# A minibinder for the LexA repressor of Schwartzia succinivorans

Target, LexA: MTLENTIHEYREKNKLSMDEFAKSLVQSPPLQPEDSETCPIPLIGDIAAGIPINAEQNIREYIPVNRSIVERCNGECFCLKVKGTSMIPEILDGDIIVVDSVIDPSRINTKDNIVIMIETTATVKHLSITDKGFLLTANNPDVYKPHFYDRDQVRTLPVTIAGKVVSLQREF

Starting binder: DEEEEEEEEEEEEINRVEIKITVVEKQFERFKKKYPGKKNSESFLRKKAKLEKIYQKFKREFDKLKQ

Predicted structure:
Amino acid sequence: MTLENTIHEYREKNKLSMDEFAKSLVQSPPLQPEDSETCPIPLIGDIAAGIPINAEQNIREYIPVNRSIVERCNGECFCLKVKGTSMIPEILDGDIIVVDSVIDPSRINTKDNIVIMIETTATVKHLSITDKGFLLTANNPDVYKPHFYDRDQVRTLPVTIAGKVVSLQREF
Amino acid sequence: DEEEEEEEEEEEEINRVEIKITVVEKQFERFKKKYPGKKNSESFLRKKAKLEKIYQKFKREFDKLKQ
Repeated sequence: MTLENTIHEYREKNKLSMDEFAKSLVQSPPLQPEDSETCPIPLIGDIAAGIPINAEQNIREYIPVNRSIVERCNGECFCLKVKGTSMIPEILDGDIIVVDSVIDPSRINTKDNIVIMIETTATVKHLSITDKGFLLTANNPDVYKPHFYDRDQVRTLPVTIAGKVVSLQREF
Repeated sequence: DEEEEEEEEEEEEINRVEIKITVVEKQFERFKKKYPGKKNSESFLRKKAKLEKIYQKFKREFDKLKQ
């Protein structure tokens, strides 16, 4: 079973559901509904407390995010609330970040804000991938010293990329 | 000499591609744990397809470098 065959089977099932959905729309009022300019994106609980990412179990609320941002994501988007000051001045404590959960590692820029899972804890850092391993850095060296994971550590330790920050929301 | 420098550059590129493959593999494993075999939503299938495409890209690069 190939991945393409799995997608085809899903589309056939949704095609039948769309027929039933279309039938229900005939009964809708004739008022002109506005297209939503935003998408509700789940705000996942505090990952820094070691809770595994599971959208259904850990959703605290939904954050309205501009549709154009969501549509440009490669994968599912989710939100996190930032705790700490390692990425000041760009990202502040309390910010809501929007994260694209699928990353192509050849497209990571050293200035990108990357969500990294280390064991059960999530953090936001800059990431450099070299022939010798991972280098994690932060904007604020007083809070976070650069940390290097060599090739064996990358392979064996629970260090994984959870996604790339694509948007930030801040209330004053 | 030039031959030695070229071999070192190839080895460094092989190592970088290996690390990138490891990154994608870990994304895949984490994705499988989040969606253990029973979920066939369009969102799940899109993410799976993107990860597979990225993985195949790096596997092809790795195979070419090892020839």

All structures here are computed, so every effect on binding is a prediction, not a measurement.

## Candidate 1

The binder's Glu18 changes to Ile and Val24 to Leu. Predicted affinity worsens. In the starting design, these first-helix residues form a salt bridge with target Arg151 and rest on target Pro105, respectively. The candidate cannot be placed reliably, so the cause may be lost charge, added bulk or both.

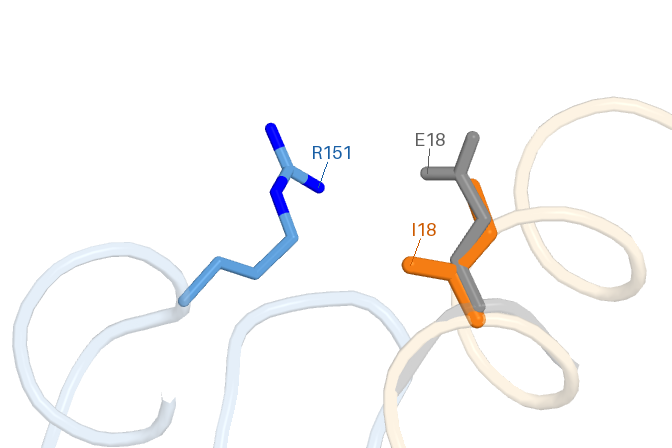
Glu18 to Ile near target Arg151, with the old side chain gray, the new one orange and the target residue blue. Throughout, dashed lines are the polar contacts of just the one model drawn; the text counts only contacts that most of the models share.

## Candidate 2

Glu18 to Val with Lys34 to Arg is predicted to do little to binding. The binder shifts, losing salt bridges to target Arg151 and Glu76, while its Arg34 grazes a nonpolar patch around target Ile51. The Glu18 bridge thus seems dispensable, which casts some suspicion on Leu24 in candidate 1.

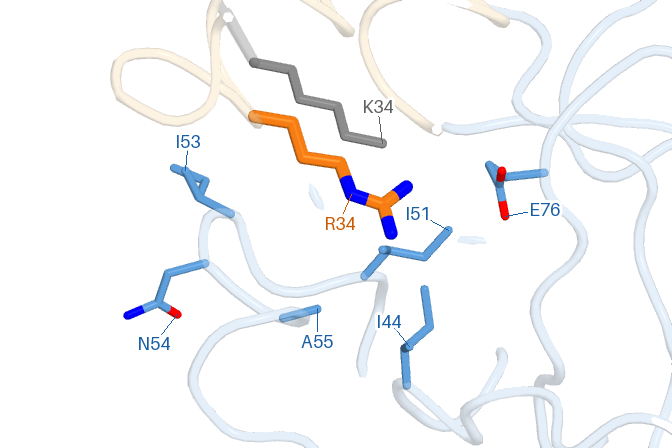
Lys34 to Arg, with target Ile44, Ile51, Ile53, Ala55 and Glu76.

## Candidate 3

For Glu42 to Ala with Ala49 to Leu, predicted binding is flat. Neither second-helix position has a stable contact beforehand. In an altered pose, binder Leu49 meets target Phe21 and Leu25, and binder Ala42 brushes target Ser28. The new hydrophobic contact brings no net benefit.

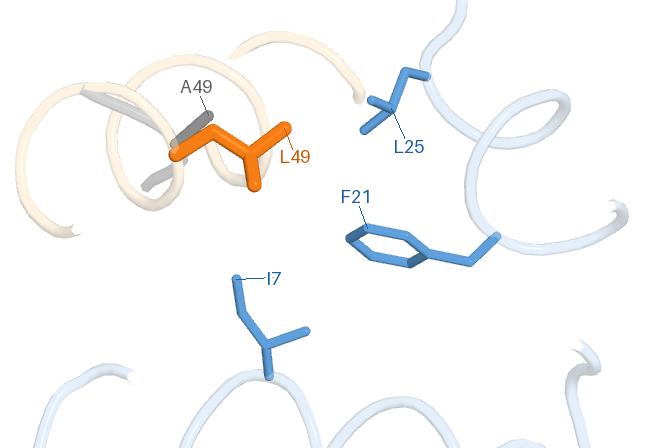
Ala49 to Leu near target Ile7, Phe21 and Leu25, with the old binder overlaid on the new pose.

## Candidate 4

Arg16 to Tyr with Lys34 to Arg makes the modelled binder hold its target no differently. Its Tyr16 keeps target Thr130 and Asp131 as neighbours and adds target Ile129. Its Arg34 again leaves target Glu76, now for target Pro52 and Ile53, where a hydrogen bond between backbones may offset the lost salt bridge.

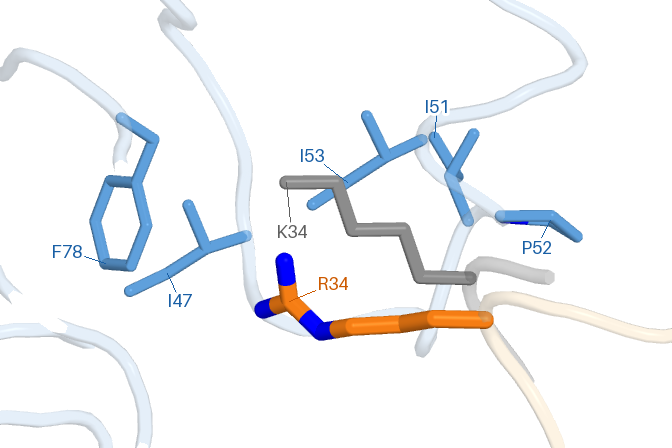
Lys34 to Arg near target Ile51, Pro52 and Ile53, with the old binder overlaid on the new pose.

## Candidate 5

The mutation is Gln27 to Met. Predicted affinity is maintained. Glutamine, on the first helix, hydrogen-bonds to the backbone of target Ile103, whereas methionine lies against target Ile103, Pro105 and Ile161. Polar bonding and nonpolar packing appear to trade about evenly here.

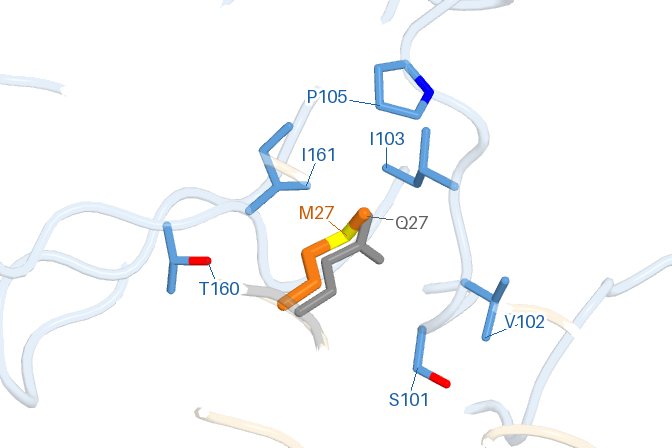
Gln27 to Met among target Ile103, Pro105 and Ile161.

## Candidate 6

Arg16 to Glu with Gln27 to Lys is predicted to reduce binding, and no dependable arrangement emerges. Glutamate could repel target Asp131, which the arginine touches. Lysine could bring an unpaired charge into the largely nonpolar site where glutamine bonds to target Ile103. Either may be responsible.

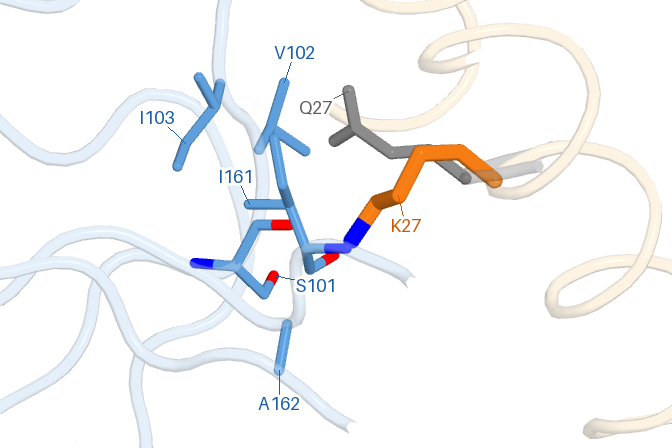
Gln27 to Lys near target Val102, Ile103 and Ile161, with the variant overlaid on the earlier pose.

## Candidate 7

For Asn15 to Tyr with Ser43 to Tyr, computed binding stays level. Binder Tyr15 still touches target Asp131 and Arg151 but lacks asparagine's hydrogen bond to the latter. Binder position 43, previously unengaged, now hydrogen-bonds to target Glu76. Gain and loss may cancel.

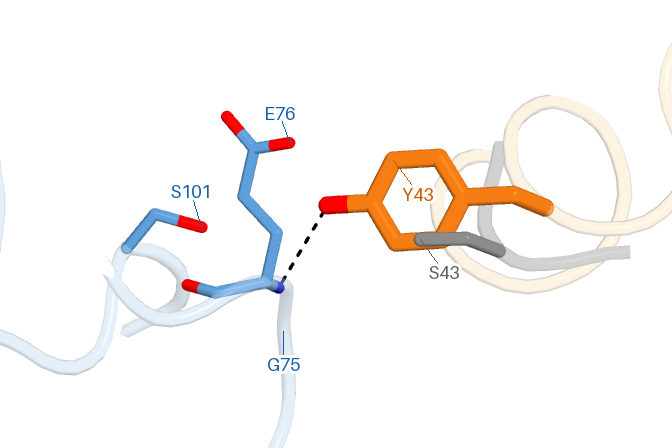
Ser43 to Tyr, with target Gly75, Glu76 and Ser101.

## Candidate 8

Ser43 to Asn leaves the binder's expected affinity much the same. Asparagine reaches from the second helix to target Glu76, where serine makes no lasting contact, but this touch apparently adds little.

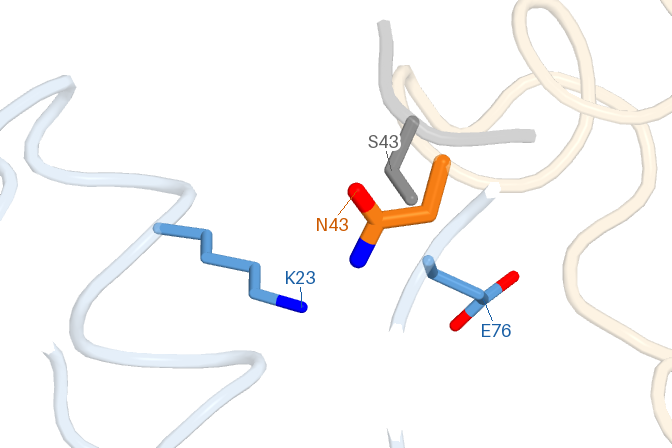
Ser43 to Asn, with target Lys23 and Glu76.

## Candidate 9

The mutations are Lys26 to Asp and Gln27 to Tyr. Predicted affinity worsens, and the binder's placement becomes uncertain. Lysine hydrogen-bonds to the backbone of target Val154, Leu157 and Val159, whose carbonyl oxygens would probably disfavor aspartate. Tyrosine may also be too bulky for glutamine's place beside target Ile103.

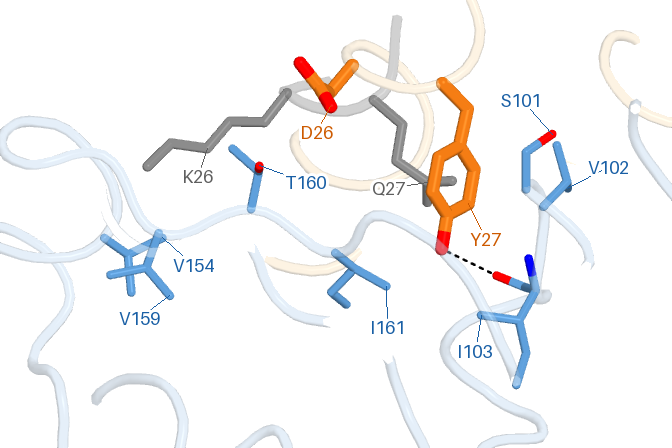
Lys26 to Asp and Gln27 to Tyr, with target Ile103, Val154, Val159 and Ile161.

## Candidate 10

Ser43 to Trp is predicted to have little effect on binding. The ring only skims target Glu56 and Glu76, though the binder moves and finds contacts elsewhere. No replacement tried for this unengaged serine brings a gain, and the starting design remains the current lead.

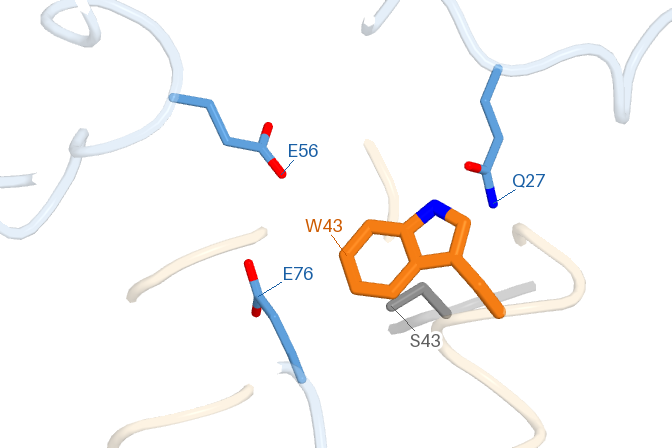
Ser43 to Trp, with target Gln27, Glu56 and Glu76.

## Candidate 11

For Phe28 to Tyr with Lys47 to Tyr, predicted binding is up. Binder position 28 has no stable contact before or after. Binder Tyr47, unlike the lysine, lies on the target loop at Gly75 and Glu76 and hydrogen-bonds to the latter's backbone. That suggests an explanation, although neither mutation is tested alone. Both enter the current lead.

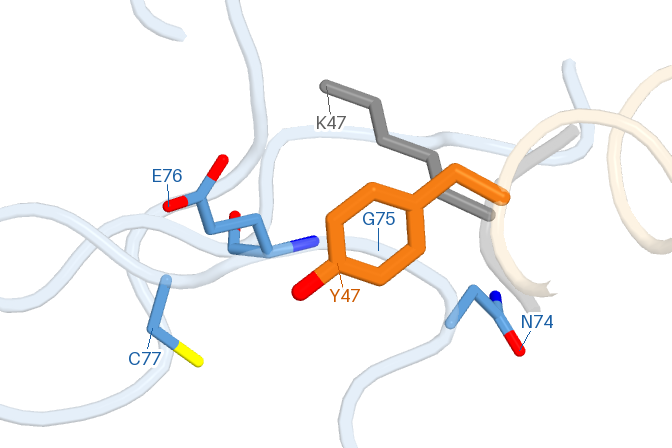
Lys47 to Tyr near target Asn74, Gly75 and Glu76, with the old binder overlaid on the new pose.

## Candidate 12

Arg30 to Leu with Phe58 to Trp makes no real difference to modelled binding. Leucine keeps arginine's contact with target Ala162 and adds target Met117 and Thr160. Tryptophan exchanges phenylalanine's contact with target Pro105 for a hydrogen bond to target Asp104. Losses, including the bond from binder Lys57 to target Ser106, may balance these additions. Neither mutation is kept.

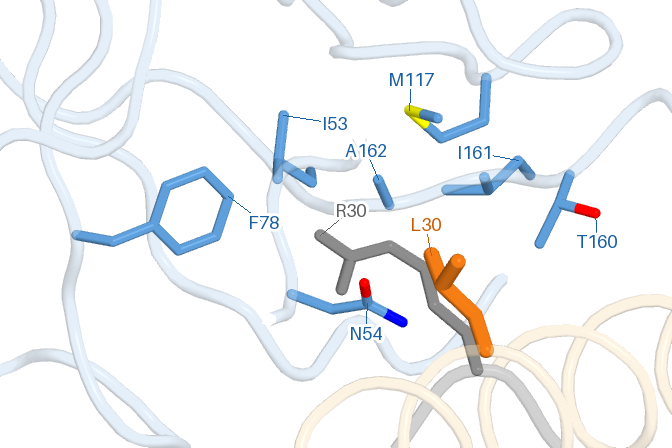
Arg30 to Leu among target Met117, Thr160 and Ala162.

## Candidate 13

The mutation is Pro36 to Lys. Predicted affinity improves, and this candidate becomes the current lead. The position lies in the loop between the binder's helices, and neither residue engages the target, so direct contacts do not explain the gain. Removing proline's backbone constraint may let the helices settle differently.

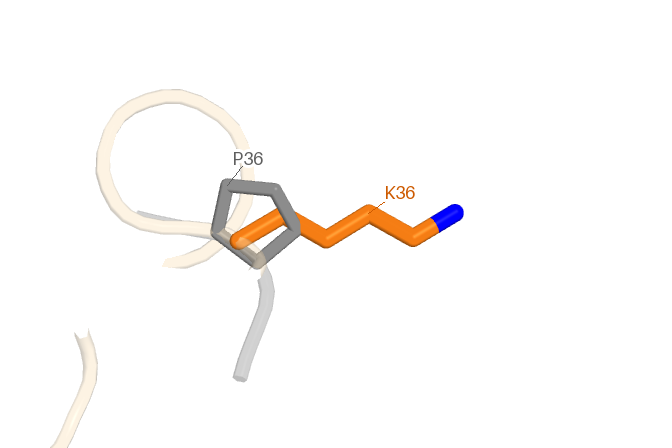
Pro36 to Lys, with the old binder overlaid on the new pose and no target residue close enough to draw.

## Candidate 14

Lys48 to Met is predicted to leave binding as it is. Neither side chain at this second-helix position holds onto the target. The shifted pose restores a hydrogen bond from binder Tyr47 to the backbone of target Glu76, without evident benefit, and the lysine stays.

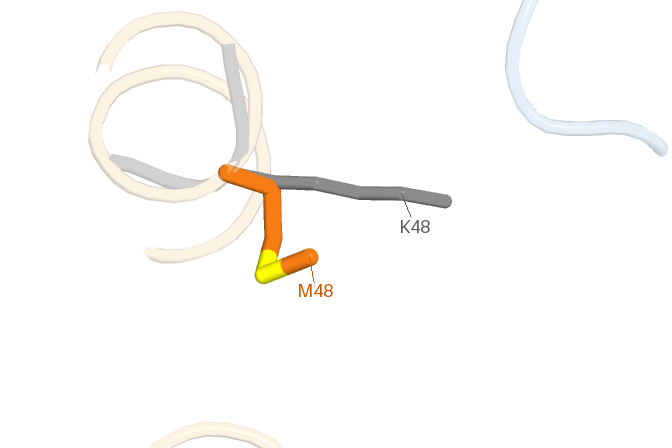
Lys48 to Met, with the old binder overlaid on the new pose and no target residue nearby.

## Candidate 15

For Glu29 to Ala, computed binding is flat. This first-helix position lacks a steady partner in either form, which probably explains why its charge matters little. The current lead stands.

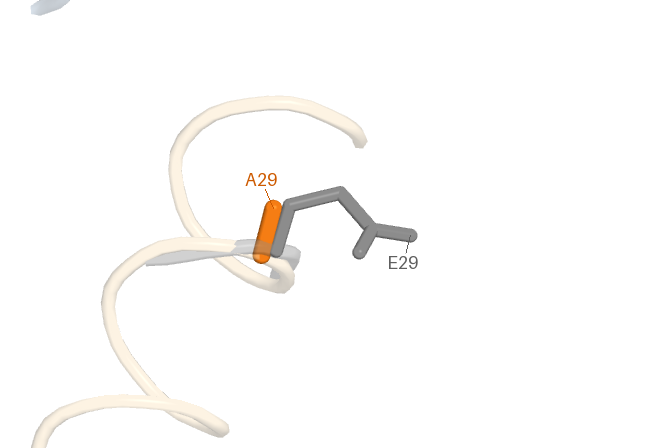
Glu29 to Ala, with no target residue near enough to show.

## Candidate 16

Phe58 to Val makes the binder bind better in the prediction, and the mutation is kept. Phenylalanine rests on target Pro105 and Ser106, which valine only brushes. As the pose adjusts, binder Arg16 and Gln27 gain contacts with target Ile129 and Val102, respectively, while some others lapse. A smaller residue may permit better seating, although the tolerated tryptophan of candidate 12 argues against a simple penalty on size.

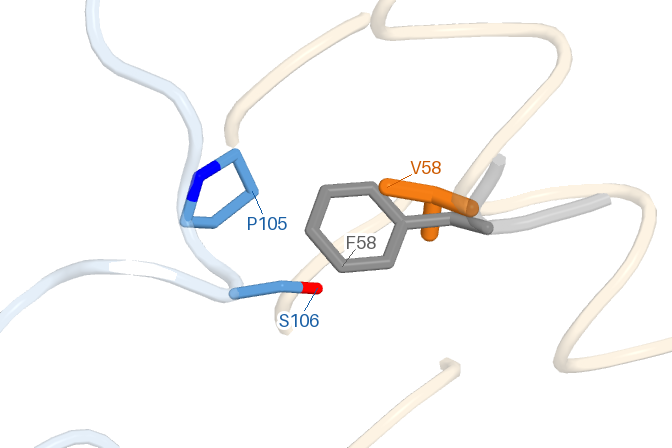
Phe58 to Val beside target Pro105 and Ser106, with the old binder overlaid on the new pose.

## Candidate 17

The mutation is Glu12 to Lys. Predicted affinity is maintained. Both side chains reach target Asp131 from the first helix, and lysine removes a close pairing of negative charges. That repulsion seems to cost little, perhaps because water screens it. The glutamate stays.

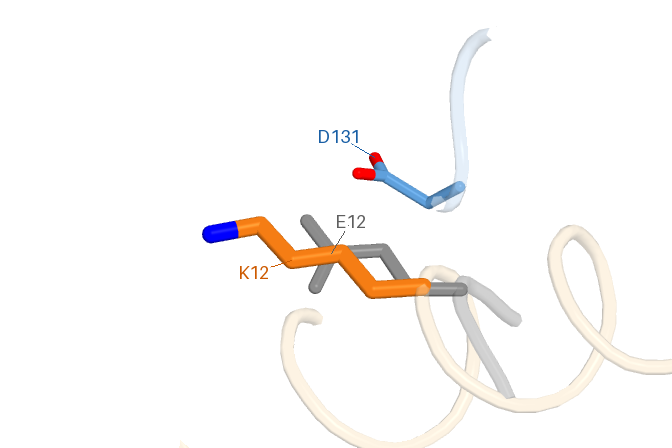
Glu12 to Lys beside target Asp131.

## Candidate 18

Lys26 to Val with Lys57 to Arg is predicted to enhance binding, and both are kept. Valine gives up lysine's hydrogen bonds to the target backbone and finds no lasting replacement. Arginine preserves the salt bridge with target Asp104 and remains near the like-charged target Arg107. These contacts do not account for the gain, which cannot be assigned to either mutation alone.

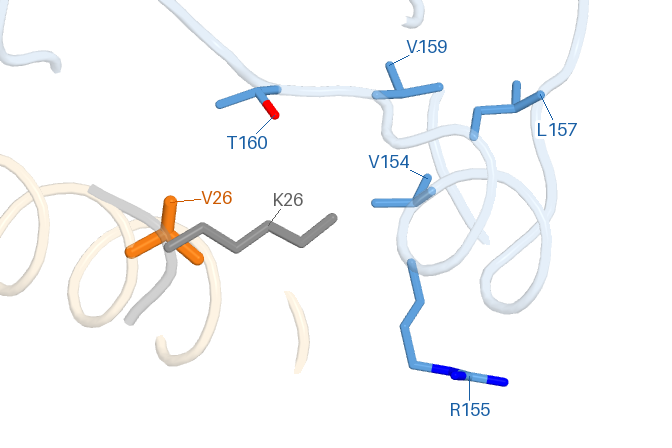
Lys26 to Val, with target Val154, Arg155, Leu157 and Val159.

## What the predictions favor

Candidate 18 is the best design overall, with far better predicted binding than the start. It carries Lys26 to Val, Phe28 to Tyr, Pro36 to Lys, Lys47 to Tyr, Lys57 to Arg and Phe58 to Val.

Final binder: DEEEEEEEEEEEEINRVEIKITVVEVQYERFKKKYKGKKNSESFLRYKAKLEKIYQRVKREFDKLKQ

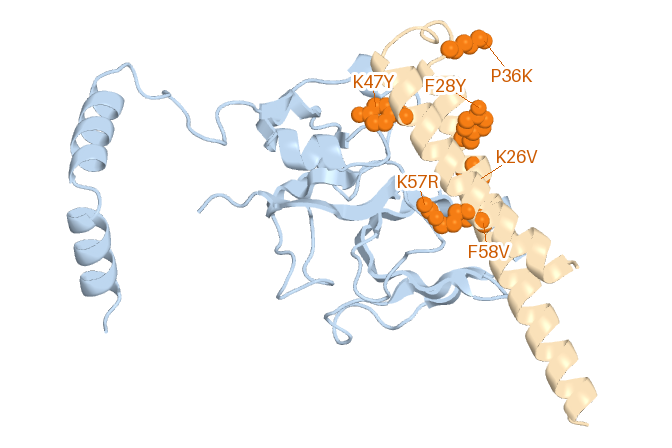
The final complex, with the target pale blue, the binder pale orange and side chains that differ from the start as orange spheres.

The predictions favor a nonpolar centre with polar edges. In the confidently modelled final interface, binder Ile19, Val23, Val24, Leu51 and Val58 cover target Val102, Ile103, Pro105, Ile129, Phe134 and Ile161. Binder Gln27, Arg30 and Lys50 offer hydrogen bonds to the target backbone, though methionine serves about as well at position 27. Binder Lys34, Tyr35 and Tyr47 surround target Glu76, while binder Glu18 and Arg57 pair with the opposite charges of target Arg151 and Asp104.

Taken singly, lysine in the binder's loop at 36 and a compact valine at 58 improve predicted binding. The tyrosines at 28 and 47 are supported only as a pair, as are Val26 and Arg57. The combinations to avoid all lie on the binder's first helix: Ile18 with Leu24, Glu16 with Lys27, and Asp26 with Tyr27. Extra peripheral contacts, such as those from binder positions 43 and 49, bring no predicted advantage.